# Mutating a nanobody against a CENP-V/GFA domain protein

The target is a CENP-V/GFA domain-containing protein from Desulfuromonadales: MEGHFTGSCHCGEVAFEINGKVLNVVNCHCSICRKANGGVFSSFAVVPEEIFTVVKGGDSLTRYAMSDKGEKNFCSVCGAPVFNRNKLYPGIAVVPLGCFEEPARLTPQADIFCADRLPWVTPYGGSNCYDQGFDG

The starting binder is a 118-residue nanobody: QVQLQESGGGLVQAGGSLRLSCAASGTIFNINMMGWYRQAPGKEREFVATIFETGIANYADSVKGRFTISRDNAKNTVYLQMNSLKPEDTAVYYCAVFSFYPPMRTYWGQGTQVTVSS

Backbone model:
Amino acid sequence: MEGHFTGSCHCGEVAFEINGKVLNVVNCHCSICRKANGGVFSSFAVVPEEIFTVVKGGDSLTRYAMSDKGEKNFCSVCGAPVFNRNKLYPGIAVVPLGCFEEPARLTPQADIFCADRLPWVTPYGGSNCYDQGFDG
Amino acid sequence: QVQLQESGGGLVQAGGSLRLSCAASGTIFNINMMGWYRQAPGKEREFVATIFETGIANYADSVKGRFTISRDNAKNTVYLQMNSLKPEDTAVYYCAVFSFYPPMRTYWGQGTQVTVSS
Repeated sequence: MEGHFTGSCHCGEVAFEINGKVLNVVNCHCSICRKANGGVFSSFAVVPEEIFTVVKGGDSLTRYAMSDKGEKNFCSVCGAPVFNRNKLYPGIAVVPLGCFEEPARLTPQADIFCADRLPWVTPYGGSNCYDQGFDG
Repeated sequence: QVQLQESGGGLVQAGGSLRLSCAASGTIFNINMMGWYRQAPGKEREFVATIFETGIANYADSVKGRFTISRDNAKNTVYLQMNSLKPEDTAVYYCAVFSFYPPMRTYWGQGTQVTVSS
């Protein structure tokens, strides 16, 4: 999916732009993402960092290490998560779909960490459901 | 299936240079990113450099300015030019290939030894 995308936290203090190709959109069922974001699964756009720019409120982001490898970045004013990074995939940002101005333009293509999926959550549209992360 | 073949490792004196290459063969679809990682004895595997299909590259701070990653998309080959080598660069260097399109796959090479003597 290629284009110009914008988004923000809930309060608007932090805003971002994406100019280019979104590599994938996924639903993540892992327990870390559930607790980090407070949802029963999380939908993310997988984006090269070079095309992802925080255009407003970068000083209002709080960084939290979720694990040895993963970090979350959220708005210090409203608490909304804005993007995550992982040391295993440098140069990649994952951006919650809920932060996008027009999230309907970004359709999830796969479900990952389905081994942790809550039993009453149905994977998107009969899509691919991988028990672990990017390794199928 | 995808197979990765690293080459170019070896023994070199501090301040010297090496050029690593890694050719990907087999059924390869939608490679988004290729890269180099390294693992010294008793340490976790660490990021060195990655390059996207577009040519955009990322470097670990410890190698920035000394190492250059490049790729030849026609040959499905990634290169790492390593200049101004230090003993701290001694490690097994692994080639990696990433597809972030479904069915999202990561492939690793067998590794090539780089040893930098003081």

Numbering is sequential along each chain and follows no antibody scheme. All structures and binding changes come from a computational model, with nothing measured.

## The site

The target offers a hydrophobic patch around L23, Y89, I92 and F134, where the binder's CDR3 places F100. Binder framework residues Y37 and F47 meet the target loop at L88 and P90. CDR2 reaches the target's acidic E50, and the end of CDR3 meets its D135.

Each mutant is built on, and compared with, the best design so far, called the parent sequence. All mutations are in the binder.

## E53I

Once E53I is in the sequence, predicted affinity is lower. This CDR2 glutamate only grazes target K21, yet with isoleucine the model cannot place the binder reliably. The contacts do not explain why, and E53 stays.

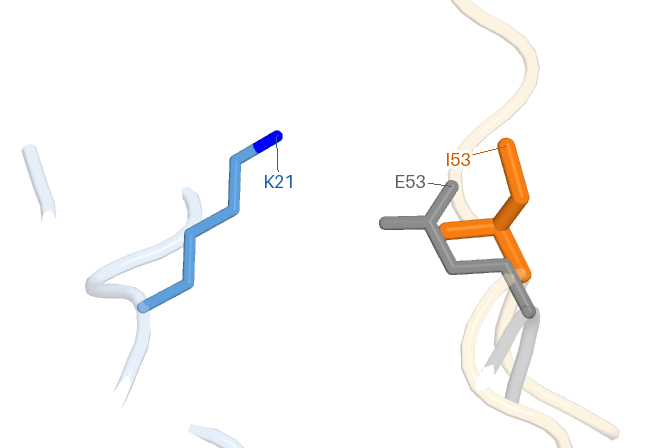
E53I beside target K21, with the old side chain gray, the new one orange and the target blue. The close-ups each come from a single predicted structure, whose polar contacts are dashed; the text goes by what most predictions agree on, which may be fewer bonds.

## I56T and Y101G

For I56T with Y101G, the model expects binding to rise. In CDR2, threonine keeps isoleucine's packing against target E50 and adds a hydrogen bond, while binder T54 also bonds to E50. Hydroxyls are natural partners for a carboxylate.

In CDR3, glycine gives up tyrosine's hydrogen bond and packing with target K21 and only brushes L23 and N24. Either mutation could supply the gain, and both are carried forward.

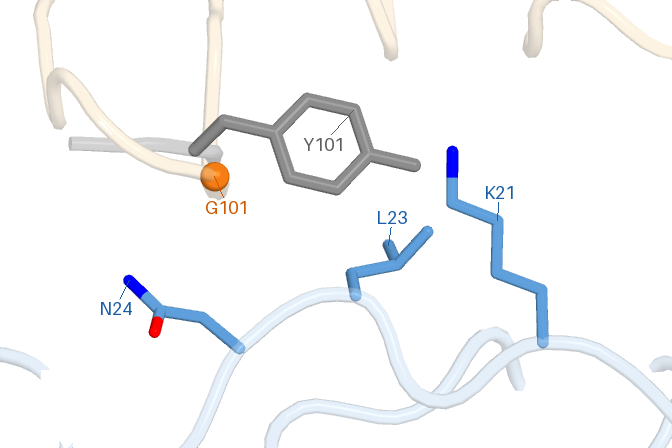
Y101G with target K21, L23 and N24.

## T106A

As far as binding goes, T106A is predicted to be beneficial. Threonine, late in CDR3, hydrogen-bonds to target F134 and D135, whereas alanine simply rests on F134. Binder M104 leaves target V26 and pairs its backbone with that of D135, while binder M33 and F98 gain packing on target Y89 and F134, respectively. The smaller side chain may let the loop settle better. A106 is kept.

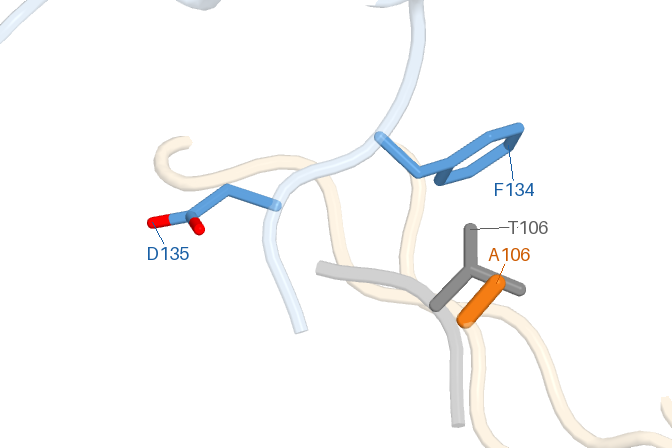
T106A with target F134 and D135.

## N58Y

Against the parent sequence, N58Y likely wins on modelled binding. This CDR2 asparagine lies against target P90, and tyrosine extends the contact to G91. Proline and glycine offer a shallow surface that plausibly suits a flat ring. Y58 joins the parent sequence.

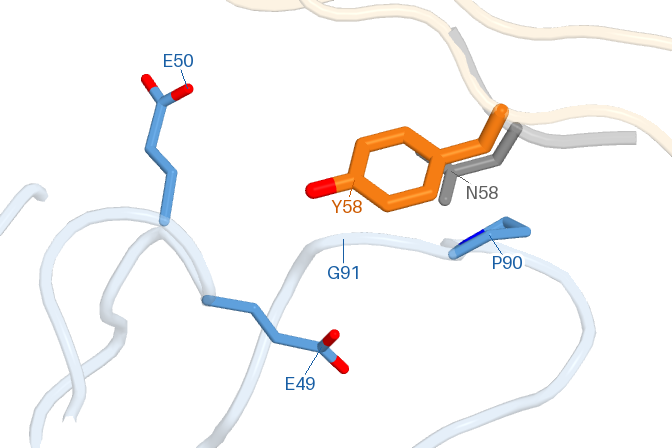
N58Y with target E49, E50, P90 and G91.

## Y58Q and G101S

Carrying Y58Q and G101S, the modelled complex appears far less stable. Glutamine still reaches target P90 but loses G91, while serine, like glycine, hardly meets target L23 and N24. Binder F52 gains contact with target P48. Losing the ring is the likelier cause, though the pair cannot prove it. Neither mutation is kept.

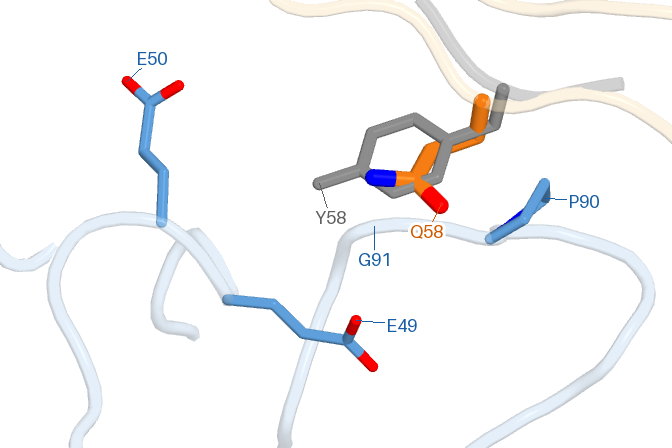
Y58Q with target E49, E50, P90 and G91.

## T54K and F98Q

With T54K and F98Q in place, affinity is expected to be lower. Lysine loses threonine's hydrogen bond to target E50 and finds no lasting partner, so an opposite charge nearby does not guarantee a salt bridge.

In CDR3, glutamine keeps contact with target F134 and bonds to its backbone, but target Y89 loses packing from both this position and binder M33. New contacts from binder M104 to target I112 and Y130 apparently do not compensate. The parent sequence stands.

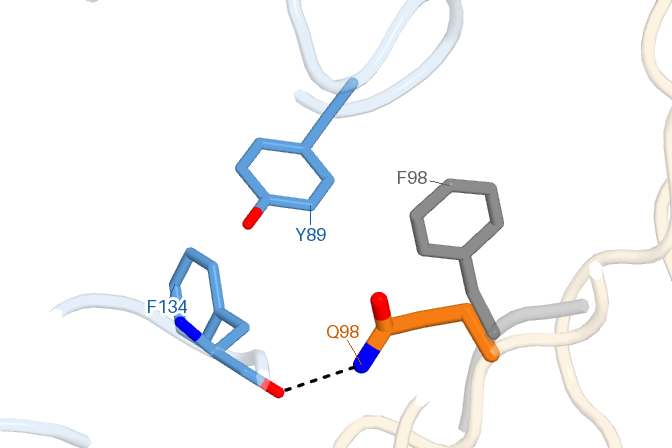
F98Q with target Y89 and F134.

## F52P and S99D

For F52P with S99D, the model expects binding to fall. Phenylalanine in CDR2 covers target G91 and I92, while proline only skims G91 and may strain the backbone. Aspartate in CDR3 adds a charge but, like serine, scarcely reaches target F134. Although binder T50 gains a hydrogen bond to the backbone of target P90, the pair is dropped.

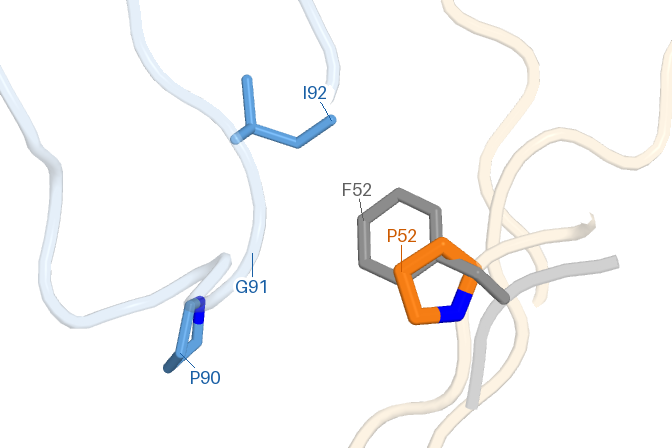
F52P with target P90, G91 and I92.

## N32D and F52L

For predicted binding, N32D with F52L is beneficial. Position 32, in CDR1, lies against target L23 before and after. Leucine trades phenylalanine's contacts with target G91 and I92 for one with E50, and binder T50 bonds to the backbone of target P90. That bond also appeared in the previous mutant, so it alone does not ensure a gain. Both mutations enter the parent sequence.

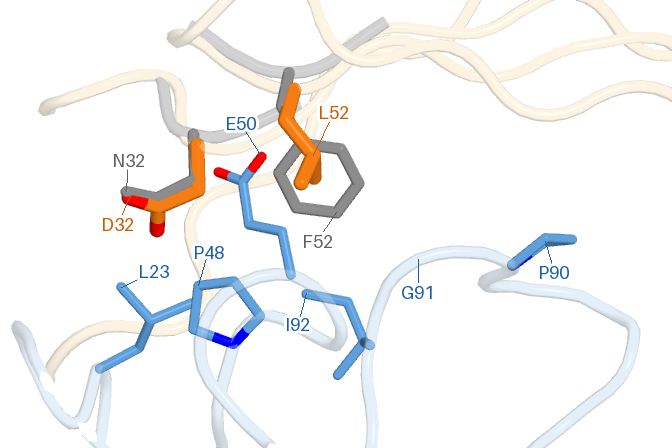
F52L and N32D with target L23, P48, E50, P90, G91 and I92.

## T56E and Y58E

Against the parent sequence, T56E with Y58E loses heavily on computed binding. E56 replaces a hydrogen bond to target E50 with a like charge beside it. Binder E58 sits near target E49 and loses G91. Binder D32, L52 and T54 also shed packing contacts. Repulsion from this acidic helix is a reasonable explanation, and both mutations are discarded.

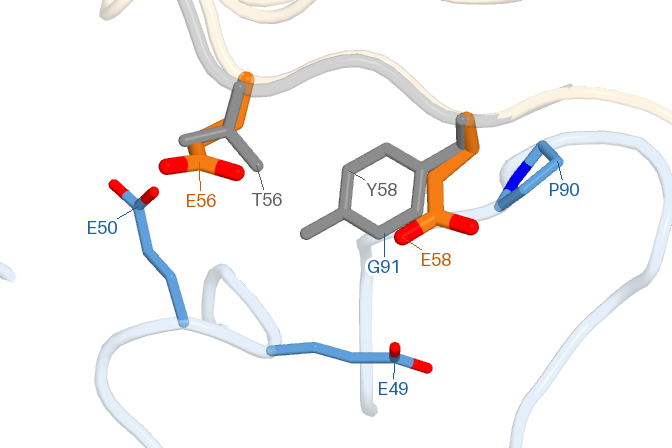
Y58E and T56E with target E49, E50, P90 and G91.

## L52H and R105D

Carrying L52H and R105D, the predicted complex looks much less stable. Histidine hydrogen-bonds to target E50 and the P90 backbone and contacts G91 and I92, although binder T50 loses its own bond. In CDR3, aspartate abolishes arginine's salt bridge and packing with target D135, and binder F98 leaves target F134. The charge reversal may outweigh what histidine adds. Neither is retained.

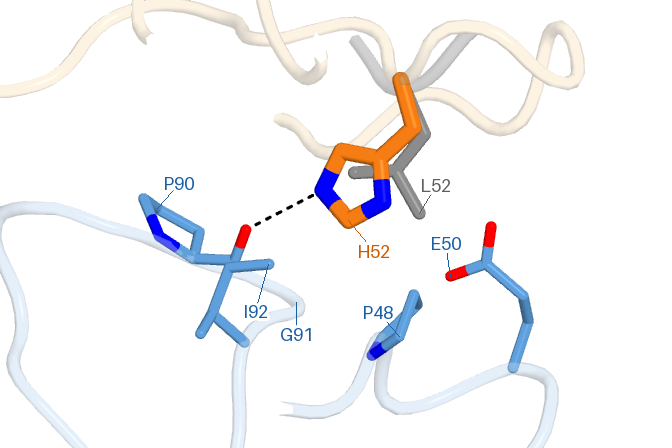
L52H with target P48, E50, P90, G91 and I92.

## L52F and P102G

Once L52F and P102G are introduced, computed affinity is lower. Phenylalanine returns to target G91 and I92, while binder T50 loses its bond to target P90. In CDR3, glycine exchanges proline's packing on target N24 and Q109 for a backbone hydrogen bond to N24, and may loosen the loop. The parent sequence is unchanged.

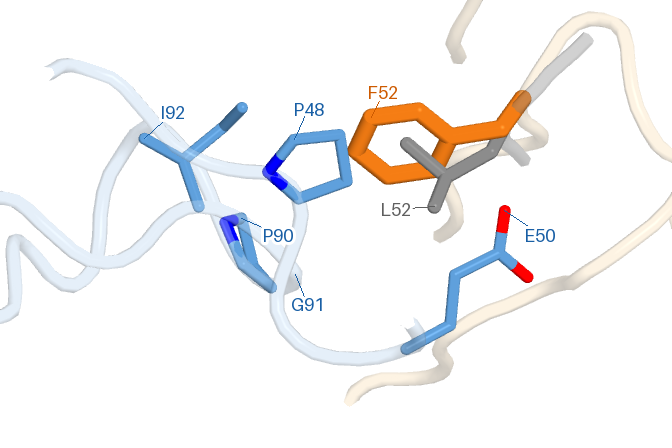
L52F with target P48, E50, P90, G91 and I92.

## F29P, F100Y and P102T

For F29P, F100Y and P102T together, the model expects stronger binding. Position 29, in CDR1, has no persistent target contact either way. Tyrosine keeps most of phenylalanine's contacts in the hydrophobic patch, losing target Y89. Threonine replaces proline's packing with a hydrogen bond to target N24 and contact with Y130.

The backbone of binder G101 now also bonds to target N24, and binder M33 and L52 reach target I92 and G91, respectively. The added bonds may help, but no single mutation can take the credit. All three are carried forward.

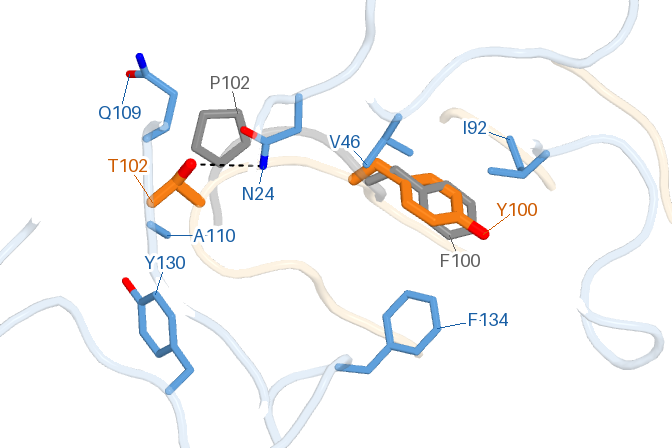
F100Y and P102T with target N24, V46, I92, Q109, A110, Y130 and F134.

## Y100F and M104L

As far as predicted binding goes, Y100F with M104L is detrimental. Removing the hydroxyl leaves the ring's partners unchanged. Leucine keeps target F134 and gains Y130, but loses methionine's contacts with I112 and G133 and its backbone pairing with D135. Binder T102 also loses its bond to target N24. A branched side chain may fit less well than flexible methionine, and the pair is set aside.

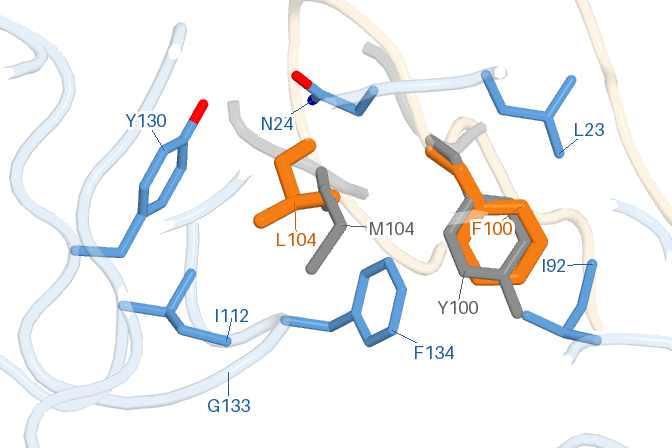
Y100F and M104L with target L23, N24, I92, I112, Y130, G133 and F134.

## L52Q and Y100W

Against the parent sequence, L52Q with Y100W is predicted to lose by a wide margin. Glutamine swaps leucine's packing on target E50 and G91 for a hydrogen bond to the G91 backbone. Tryptophan keeps tyrosine's partners and adds target Y89, but binder D32 and M33 lose target L23 and I92, respectively. The bulkier ring may displace CDR1, or leucine's packing may be missed. Neither mutation stays.

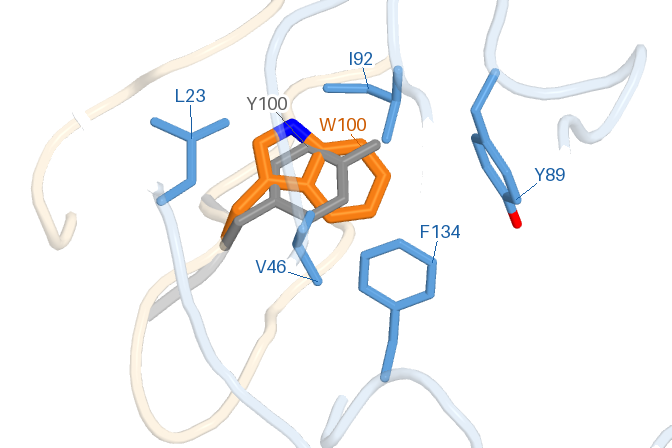
Y100W with target L23, V46, Y89, I92 and F134.

## Y58D

Carrying Y58D, the modelled complex appears far less stable. Aspartate hardly reaches target P90 and G91, which tyrosine covered, and binder M33 and T50 lose their contacts with target I92 and P90, respectively. This single mutation isolates position 58, where lost packing and a negative charge near the acidic helix may both matter. Y58 remains.

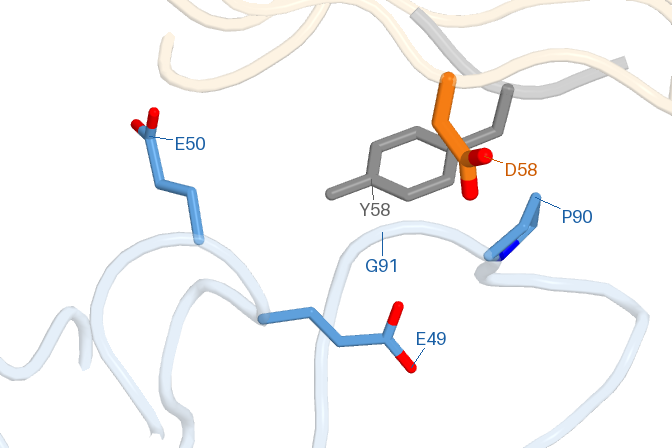
Y58D with target E49, E50, P90 and G91.

## The final design

The best design carries F29P, N32D, F52L, I56T, N58Y, F100Y, Y101G, P102T and T106A, and is predicted to bind far better than the start.

Its sequence is: QVQLQESGGGLVQAGGSLRLSCAASGTIPNIDMMGWYRQAPGKEREFVATILETGTAYYADSVKGRFTISRDNAKNTVYLQMNSLKPEDTAVYYCAVFSYGTPMRAYWGQGTQVTVSS

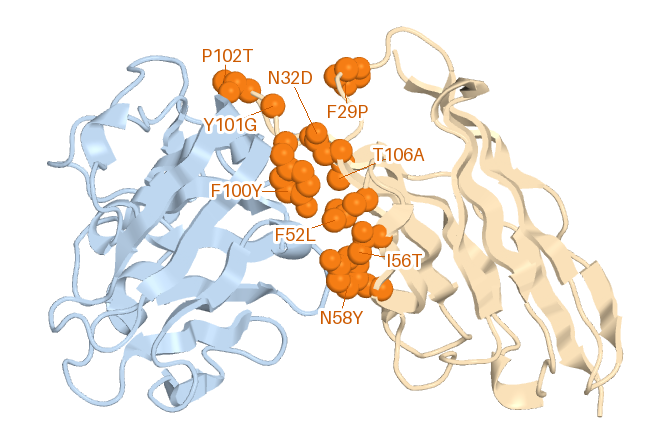
The final complex, with the target pale blue, the binder pale orange and side chains that differ from the start as orange spheres.

## What this target wants

In CDR2, the predictions favor tyrosine at 58 over target P90 and G91, and small hydroxyl side chains at binder 54 and 56 facing target E50. Leucine fares best at binder 52, though it is never changed alone.

In CDR3, they favor aromatic rings at 98 and 100 on the hydrophobic patch, with binder G101 and T102 bonding to target N24. Around target F134 and D135, they favor methionine at binder 104, a salt-bridging arginine at 105 and a small alanine at 106. Only the gains from N58Y and T106A are isolated by single mutations.

The predictions argue against acidic side chains facing target E49, E50 or D135, and against trading the packing at binder 52, 58 or 98 for polar groups, even when a new hydrogen bond appears.